# A nanobody against a 4'-phosphopantetheinyl transferase

How does a binder hold a surface where oily side chains lie beside charged ones? Burying the first is favorable, while burying the second costs them their water and calls for polar partners in exchange. That was the problem at this site on a 4'-phosphopantetheinyl transferase superfamily protein from Cyclobacteriaceae. Every structure and binding effect described here was predicted by computation, not measured.

The target: MKSFIGTDIESIERFQRLWTKKPHLLEKLFFSSELEKAKSSNHSAKHLTGLWCAKEAVLKAFAPVLELEVTLIEITKNPKGYPEAIIHHSEISSINYHLSISISHTGEMATATALVQILR

The starting nanobody: QVQLQESGGGLVQAGGSLRLSCAASGRTSDIFDVAWFRQTPGKEREFVAAIIFIKGRTLYADSVKGRLTISRGNAKNTVSLQMNVLKPDDTAVYYCAAPLRSNLFEYRYWGQGTQVTVSS

Predicted starting complex, target first:
């Protein structure tokens, strides 16, 4: 079994400024499911920044195994409230893996960590 | 490196149609999306439409929704912008643009522009 880790950190305010100036970036970078959940959140900018960090973390964790694009990574939430991902890559089903994701925030920063475990 | 070239501009009567084309060459595998922008003298470039290749997703500015259609062209590495029911306010230089894969927040590559003029 091989394990790979990815992490990312981002300023909530800096990230919000990028898409405030370029509103099409939200639809470019996020899935509709992710945007709908952010709209229902009391802290949309905080939520979206956490999702972005999660996508980057997953991308980095998968890099030794499969080249991904950030927009192929859809962050979802399981019934217990933990983040998960759907990887929209044609070759993902040929890889036996387990993916763990954690997202955390302060008032100013969001961060995420992803662990990819390649199984037999 | 990516090079972009627009074509299809011209003079058209209000209510008429034009089809713009954007041909990409060079390292086209690095192109994540192609966007169209337009610019009138003395103003900043305005986002018009974008197509994101991986998902086939299309995005439109509110001012052009329902009148313009962005799609992949029939020729390899081309993008088309079908412009219908044109208005004098659509008069502008139209640019196609693409980002670097490493920075999806900025459009690094730009074409030379093609003039669209809509007479009343």
């Amino acid at each position: 079994m091989k394990s790979f880790i990815g992490t990312d950190i981002e300023s909530i305010e800096r990230f919000q400024r990028l898409w405030t100036k370029k509103p099409h970036l939200l639809e470019k970078l996020f899935f509709s499911s992710e945007l709908e959940k952010a709209k229902s959140s009391n802290h949309s900018a905080k939520h979206l920044t956490g999702l972005w960090c999660a996508k980057e973390a997953v991308l980095k964790a998968f890099a030794p195994v499969l080249e991904l694009e950030v927009t192929l990574i859809e962050i979802t939430k399981n019934p217990k409230g933990y983040p998960e991902a759907i990887i929209h890559h044609s070759e993902i089903s040929s890889i036996n893996y387990h993916l763990s994701i954690s997202i955390s925030h302060t008032g100013e920063m969001a961060t995420a960590t992803a662990l990819v475990q390649i199984l037999r | 490196q990516v090079q972009l070239q627009e074509s299809g501009g011209g003079l058209v009567q209000a209510g008429g149609s034009l089809r713009l084309s954007c041909a990409a060459s060079g390292r086209t595998s690095d192109i994540f999306d192609v966007a169209w922008f337009r610019q009138t003298p003395g103003k900043e470039r305005e986002f018009v439409a974008a197509i994101i290749f991986i998902k086939g997703r299309t995005l439109y500015a509110d001012s052009v929704k329902g009148r313009l259609t962005i799609s992949r062209g029939n020729a390899k590495n081309t993008v088309s912008l079908q412009m219908n029911v044109l208005k004098p306010d659509d008069t502008a230089v139209y640019y196609c643009a693409a980002p670097l894969r490493s920075n999806l927040f900025e459009y690094r590559y730009w074409g030379q522009g093609t003039q669209v003029t809509v007479s009343s």

Numbering runs sequentially along each chain rather than by an antibody scheme. All mutations were in the nanobody, and each candidate was built on and compared with the baseline, the best design so far.

## CDR3 and the target's helices

The first candidate had tryptophan in place of Phe105, and predicted binding was much stronger. The phenylalanine had rested against the target's Phe15, Leu18, Leu29 and Trp52. The larger indole kept these neighbors and also reached Trp19, Leu25, Leu26 and Phe30, probably burying more of this hydrophobic patch. The binder's Arg57 also gained a hydrogen bond to the backbone of target Lys28. This became the baseline.

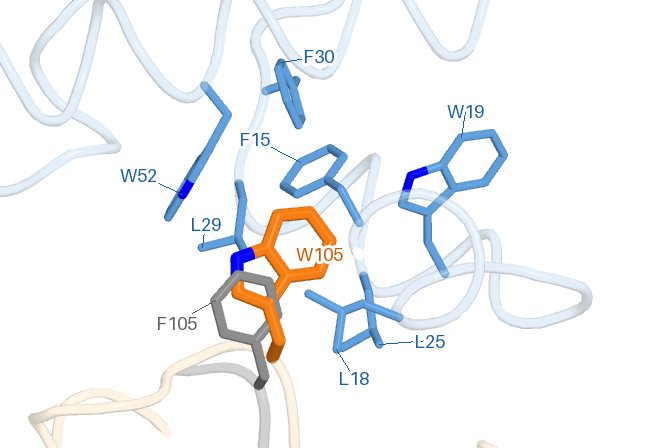
Tryptophan in place of Phe105 among target Phe15, Leu18, Trp19, Leu25, Leu29, Phe30 and Trp52, with the old side chain gray, the new one orange and the target blue. Here and below, any dashes link polar atoms that lie close in one sampled model; a bond that most other predictions lack is treated as absent in the text.

Next door, proline in place of Leu104 was predicted to be very harmful. Like leucine, it touched target Leu29 and made a backbone hydrogen bond to target Lys28, so its own contacts did not explain the drop. Elsewhere, among other shifts, the binder's Trp105 lost target Leu26, and its Arg101 switched salt-bridge partner from Glu69 to Glu67. The rigid ring may have suited this version of the loop poorly.

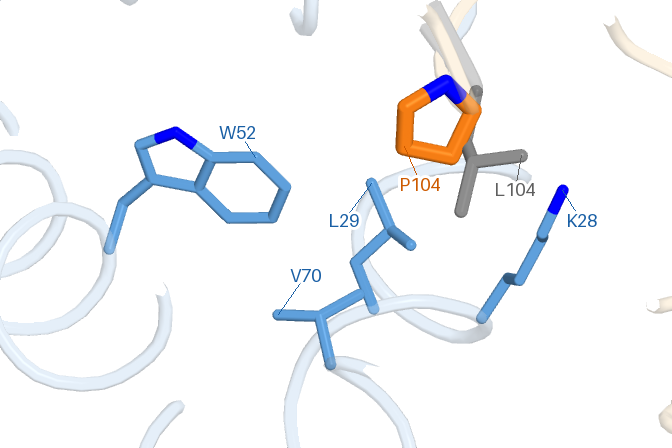
Proline in place of Leu104, near target Lys28, Leu29, Trp52 and Val70.

## Around the target's Lys28

Serine in place of Ile52, in CDR2, was predicted to diminish binding sharply. Isoleucine had leaned against target Lys28, whereas the serine variant could not be placed reliably. A lysine has a long hydrocarbon stem, which a small polar residue presumably covered poorly.

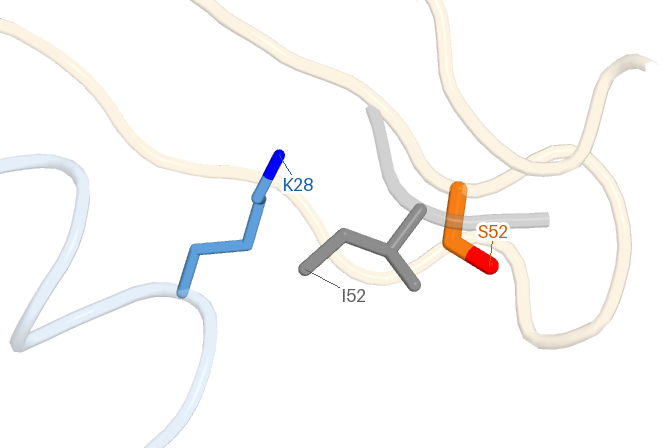
Serine in place of Ile52, laid onto the earlier design's pose beside target Lys28.

A candidate combining leucine in place of Ile54, tryptophan in place of Leu59, histidine in place of Leu104 and phenylalanine in place of Tyr107 ranked far lower. The original residues had met the target at Glu27, Lys28, Leu29, Glu69 and Leu72. No trustworthy complex emerged, and no single mutation could be blamed.

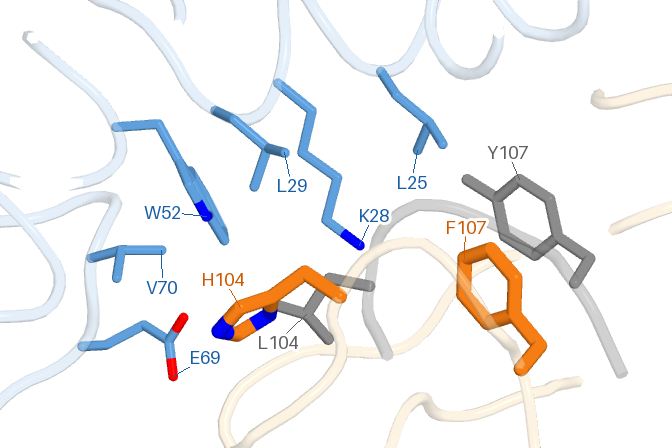
Histidine in place of Leu104 and phenylalanine in place of Tyr107, with target Leu25, Lys28, Leu29 and Glu69.

On its own, phenylalanine in place of Tyr107 was predicted to be strongly deleterious. This CDR3 tyrosine had hydrogen-bonded to target Lys28, and without its hydroxyl the binding mode became uncertain. That polar link apparently mattered in this baseline, and its removal could have accounted for the previous result too.

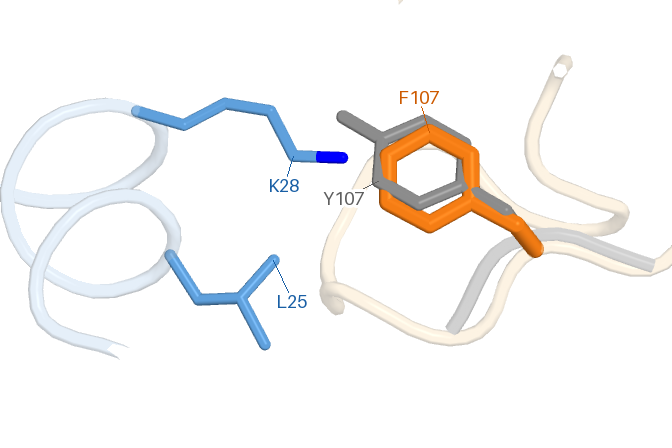
Phenylalanine in place of Tyr107, laid onto the earlier design's pose near target Leu25 and Lys28.

## CDR2 and the neighboring loops

Leucine in place of Lys55 was predicted to be neutral. A hydrogen bond to the backbone of target His88 gave way to a nonpolar contact with target Leu72, seemingly an even trade. The baseline kept its lysine.

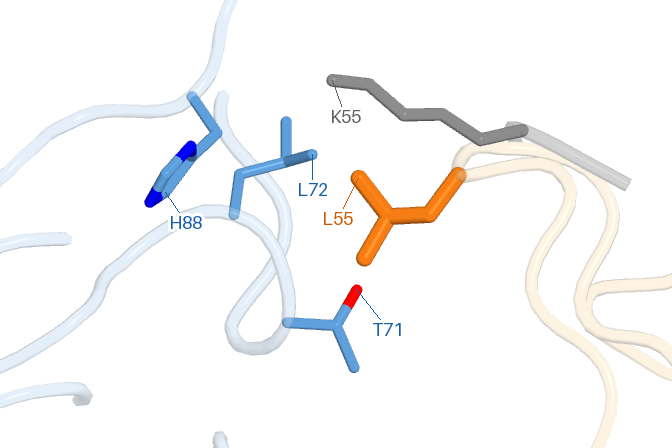
Leucine in place of Lys55, beside target Thr71, Leu72 and His88.

With glycine in place of Ile52, valine in place of Ile54, methionine in place of Leu59 and isoleucine in place of Leu104, predicted binding was much weaker. The old side chains had lain against target Glu27, Lys28, Leu29, Glu69 and Leu72; the new contacts could not be determined. Glycine, like serine before it, would have removed cover from Lys28, though its effect was not isolated.

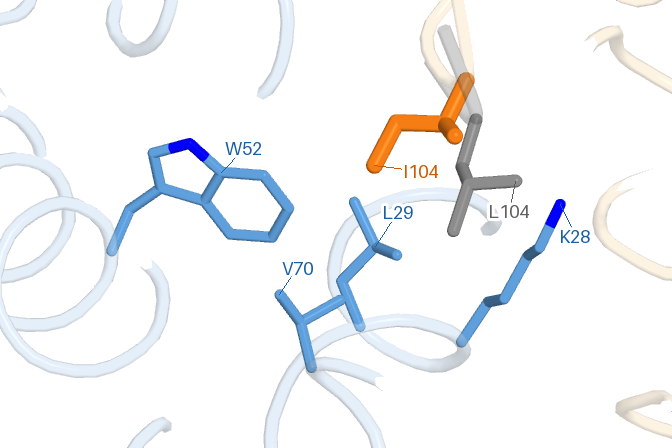
Isoleucine in place of Leu104, with target Lys28, Leu29, Trp52 and Val70.

Another candidate carried tyrosine in place of Phe32, phenylalanine in place of Lys55, lysine in place of Arg57 and isoleucine in place of Leu104. It ranked far lower, with no dependable structure for the complex. The binder's Arg57 had hydrogen-bonded to the backbone of target Glu27 and Lys28. Lysine retains the charge but lacks arginine's broad, flat array of donors, which was one possible cause among several.

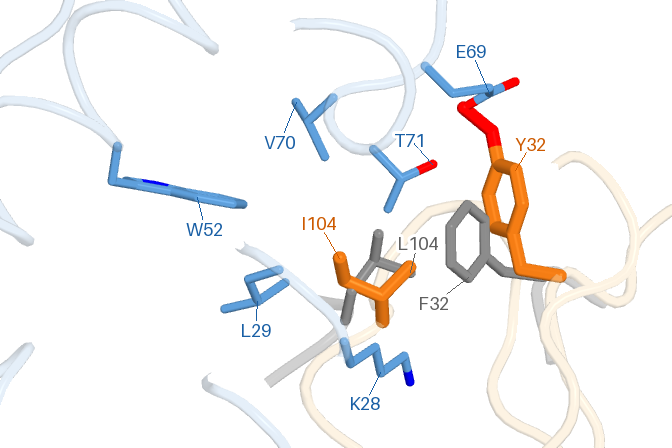
Isoleucine in place of Leu104 and tyrosine in place of Phe32, near target Lys28, Leu29, Glu69 and Thr71.

Valine in place of Ile54, alone, was predicted to be harmful. It still touched target Glu69 and Leu72, but being a carbon shorter it probably fitted less snugly. Across the interface, the binder's Trp105 also lost contact with target Trp19.

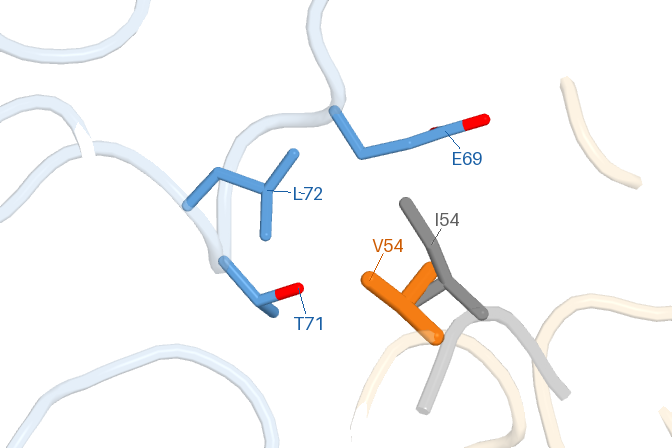
Valine in place of Ile54, against target Glu69, Thr71 and Leu72.

## The hydrophobic patch and its polar rim

Aspartate in place of Leu104 was predicted to diminish binding greatly. Leucine had sat against target Leu29 while its backbone bonded to Lys28, and the variant found no convincing position. Despite the nearby lysine, a carboxylate was probably too costly to bury against a leucine.

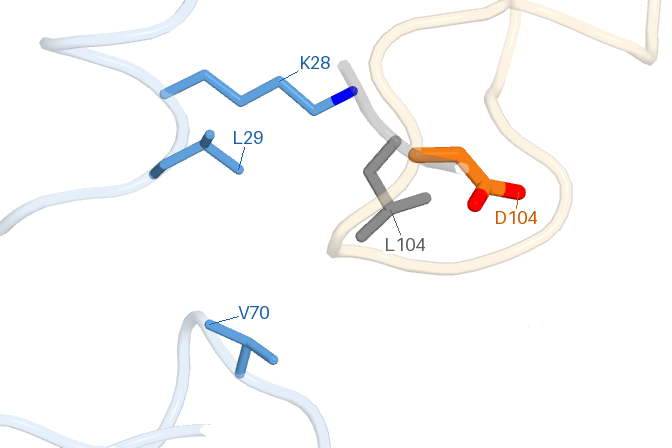
Aspartate in place of Leu104, near target Lys28, Leu29 and Val70.

Tryptophan in place of Asp33, tyrosine in place of Arg57, methionine in place of Leu59 and tyrosine in place of Trp105 were together predicted to be very harmful. The set removed the aspartate that formed a salt bridge with target Lys28, removed the arginine that gripped the target backbone, and brought a hydroxyl to the position facing the oily patch. Any of these might have mattered, but the modelled complex was too uncertain to tell.

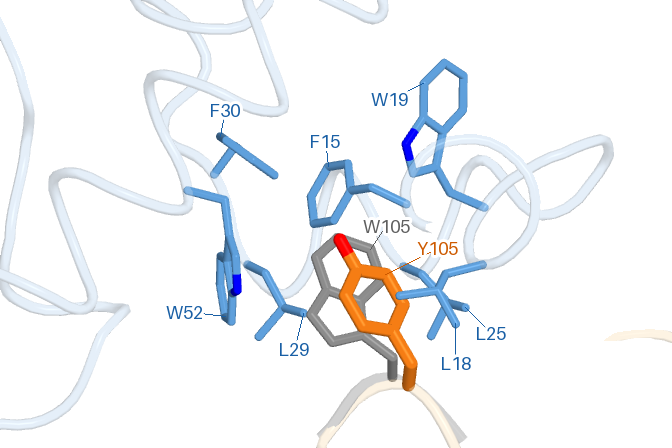
Tyrosine in place of Trp105, laid onto the earlier design's pose among target Phe15, Leu18, Trp19, Leu29 and Trp52.

Predicted binding was far weaker with glutamate in place of Asp33, asparagine in place of Arg57, serine in place of Leu59 and valine in place of Tyr107. All the original residues had engaged target Lys28, and the binder's Arg57 and Leu59 also met Glu27. Glutamate preserved the negative charge, but the other replacements were shorter and perhaps out of reach. No reliable arrangement was found.

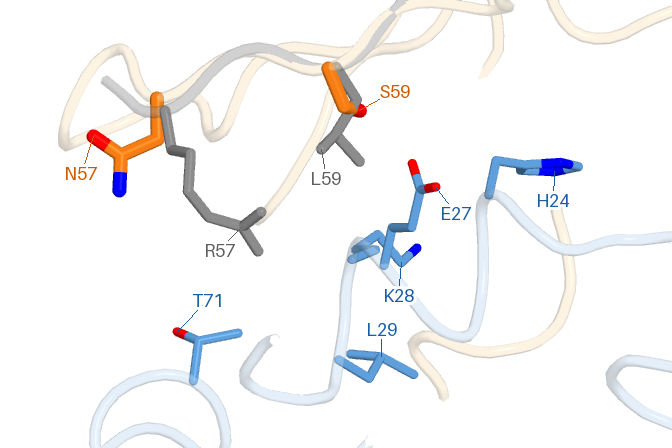
Asparagine in place of Arg57 and serine in place of Leu59, laid onto the earlier design's pose near target His24, Glu27 and Lys28.

A candidate with leucine in place of Phe32, alanine in place of Pro99, isoleucine in place of Leu104 and phenylalanine in place of Trp105 ranked lower. In CDR1, phenylalanine had rested on target Glu69 and Thr71, whereas leucine only grazed Glu69. Alanine, like proline, merely brushed target Lys28. Isoleucine added target Trp52, and the smaller ring at 105 gained Arg14 but gave up Trp19, Leu25, Leu26 and Phe30. The binder's Tyr107 also lost its hydrogen bond to Lys28. The losses apparently outweighed the gains.

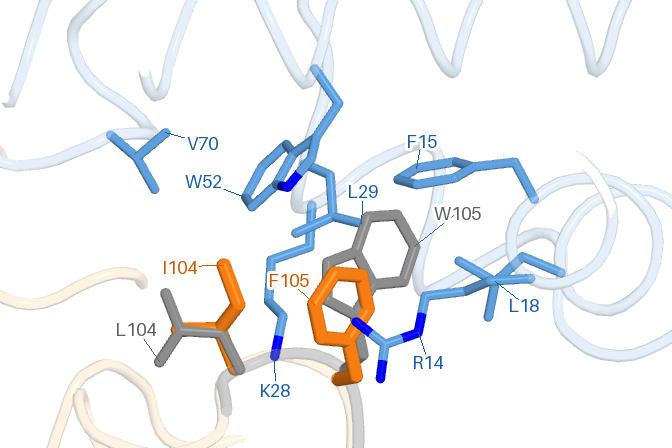
Phenylalanine in place of Trp105 and isoleucine in place of Leu104, with target Arg14, Phe15, Leu18, Leu29 and Trp52.

The combination of phenylalanine in place of Ile52, lysine in place of Ile54, isoleucine in place of Leu104 and phenylalanine in place of Trp105 was predicted to be strongly deleterious. Its contacts could not be read with confidence. The previous candidate had stayed docked with the same residues at 104 and 105, so suspicion fell on CDR2: a bulky ring against target Lys28, and a charge where isoleucine had met target Leu72.

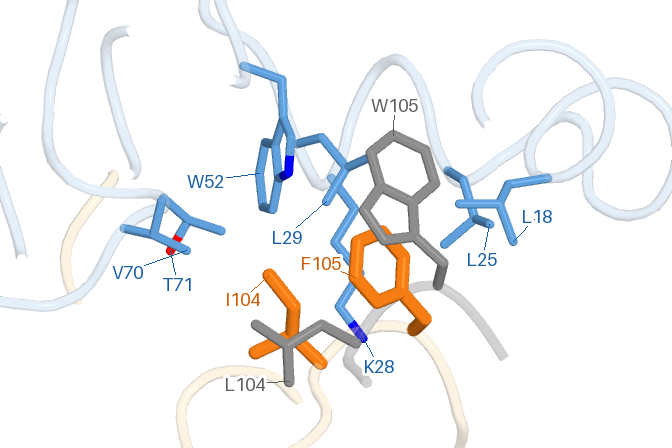
Phenylalanine in place of Trp105 and isoleucine in place of Leu104, near target Leu18, Leu25, Lys28, Leu29 and Trp52.

## CDR1 and its partners in CDR2 and CDR3

Leucine in place of Phe32, serine in place of Arg57, glutamate in place of Leu104 and phenylalanine in place of Tyr107 gave much weaker predicted binding and an unresolved interface. This set repeated the hydroxyl removal that had been costly alone, again put an acid where leucine had touched target Leu29, and gave up the arginine's backbone bonds.

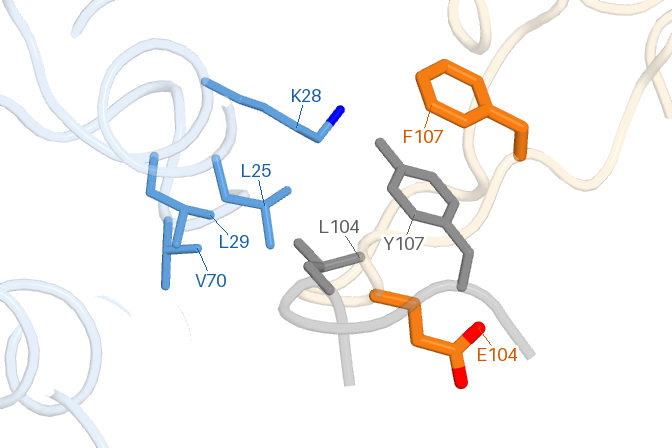
Glutamate in place of Leu104 and phenylalanine in place of Tyr107, with target Leu25, Lys28 and Leu29.

A candidate bearing glycine in place of Phe32, tyrosine in place of Asp33, serine in place of Arg57 and proline in place of Leu104 ranked far lower. It had no credible docked structure. CDR1 had given up both the ring that met target Glu69 and Thr71 and the charge that paired with target Lys28, but their share of the loss was unknown.

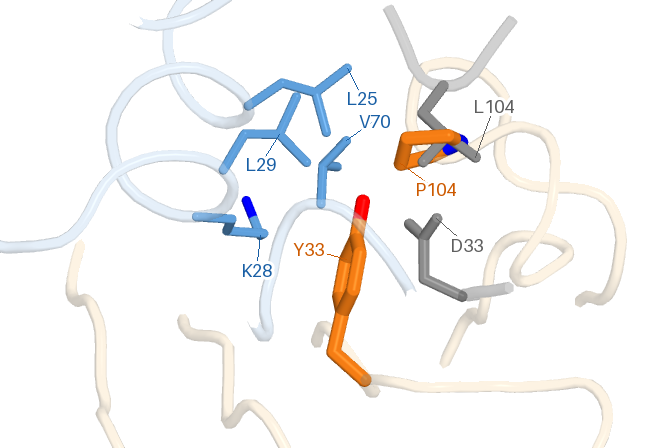
Proline in place of Leu104 and tyrosine in place of Asp33, near target Leu25, Lys28 and Leu29.

Asparagine in place of Phe32, arginine in place of Lys55, aspartate in place of Gly56 and phenylalanine in place of Trp105 were jointly predicted to be harmless, with no real gain. Asparagine only skimmed target Glu69, position 56 still had no steady contact, and the ring at 105 covered less. The binder's Tyr107 traded its bond to target Lys28 for contact with Leu25. The new Arg55, however, took over from Arg57 in bonding to the backbone of target Glu27 and Lys28, also bonded to that of Phe30, and lay against Phe31, Thr71 and Leu72. This may have offset the losses. The baseline was unchanged.

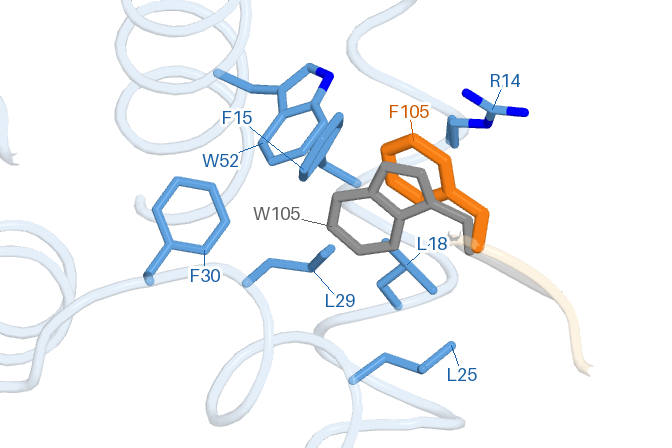
Phenylalanine in place of Trp105, among target Arg14, Phe15, Leu18, Leu29 and Trp52.

Leucine in place of Phe32, serine in place of Pro99, proline in place of Leu104 and phenylalanine in place of Trp105 were together predicted to boost binding. Leu32 met target Lys28 and Glu69, and Ser99 hydrogen-bonded to Lys28, which proline had only brushed. The binder's Tyr107 exchanged its own bond to that lysine for contact with target Leu25. Pro104 kept the backbone bond and the Leu29 contact and added target Trp52, while Phe105 touched Arg14, Phe15, Leu18, Leu29 and Trp52.

The earlier, lower-ranking candidate with Leu32 and Phe105 differed only in having Ala99 and Ile104. Serine, proline or both therefore made the difference between them, even though proline alone had been costly beside Trp105. This became the baseline.

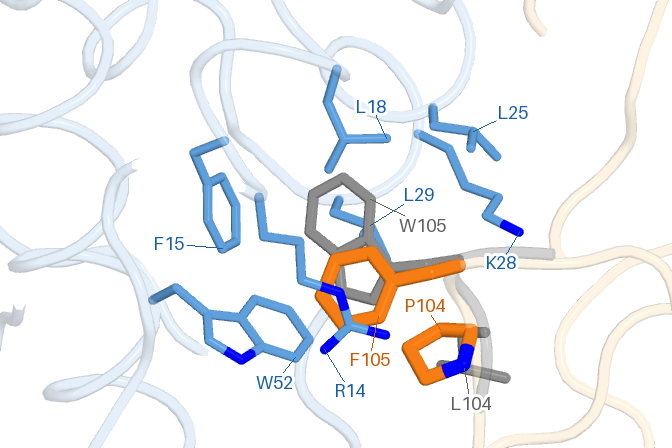
Phenylalanine in place of Trp105 and proline in place of Leu104, with target Phe15, Leu18, Lys28, Leu29 and Trp52.

## The whole interface

That candidate was the best overall, ranking far higher than the start with a confidently predicted interface. It differed from the start by Leu32, Ser99 and Pro104, since position 105 had returned to phenylalanine.

Its sequence: QVQLQESGGGLVQAGGSLRLSCAASGRTSDILDVAWFRQTPGKEREFVAAIIFIKGRTLYADSVKGRLTISRGNAKNTVSLQMNVLKPDDTAVYYCAASLRSNPFEYRYWGQGTQVTVSS

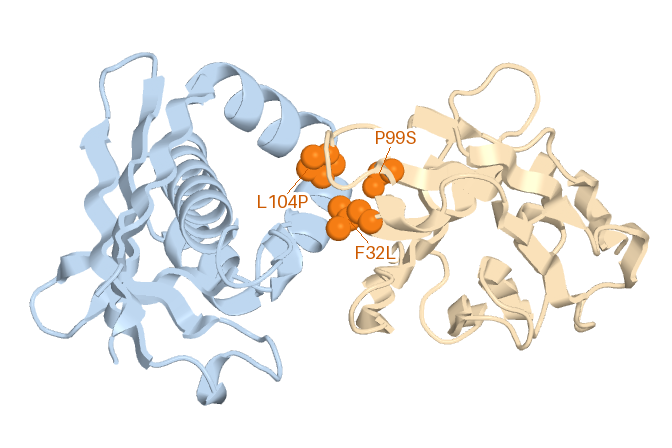
The final complex, with the target pale blue, the binder pale orange and side chains that differ from the start as orange spheres.

The predictions favored surrounding target Lys28 with both kinds of chemistry: nonpolar cover from binder Leu32, Ile52 and Leu59, a salt bridge from Asp33, and hydrogen bonds from the backbone at 104 and from Ser99 or Tyr107. They favored a CDR2 arginine against the backbone of target Glu27 and Lys28, and isoleucine at 54 against Glu69 and Leu72, with binder Arg101 pairing with Glu69. Position 55 tolerated polar or nonpolar residues.

For the patch of target Phe15, Leu18, Leu29 and Trp52, they favored an aromatic ring at 105 beside a nonpolar residue at 104, chosen in context: tryptophan with leucine, or phenylalanine with proline in the design that also had Leu32 and Ser99. They disfavored smaller side chains at 52 and 54, an acid at 104, and removing a hydrogen bond to Lys28 with nothing to compensate.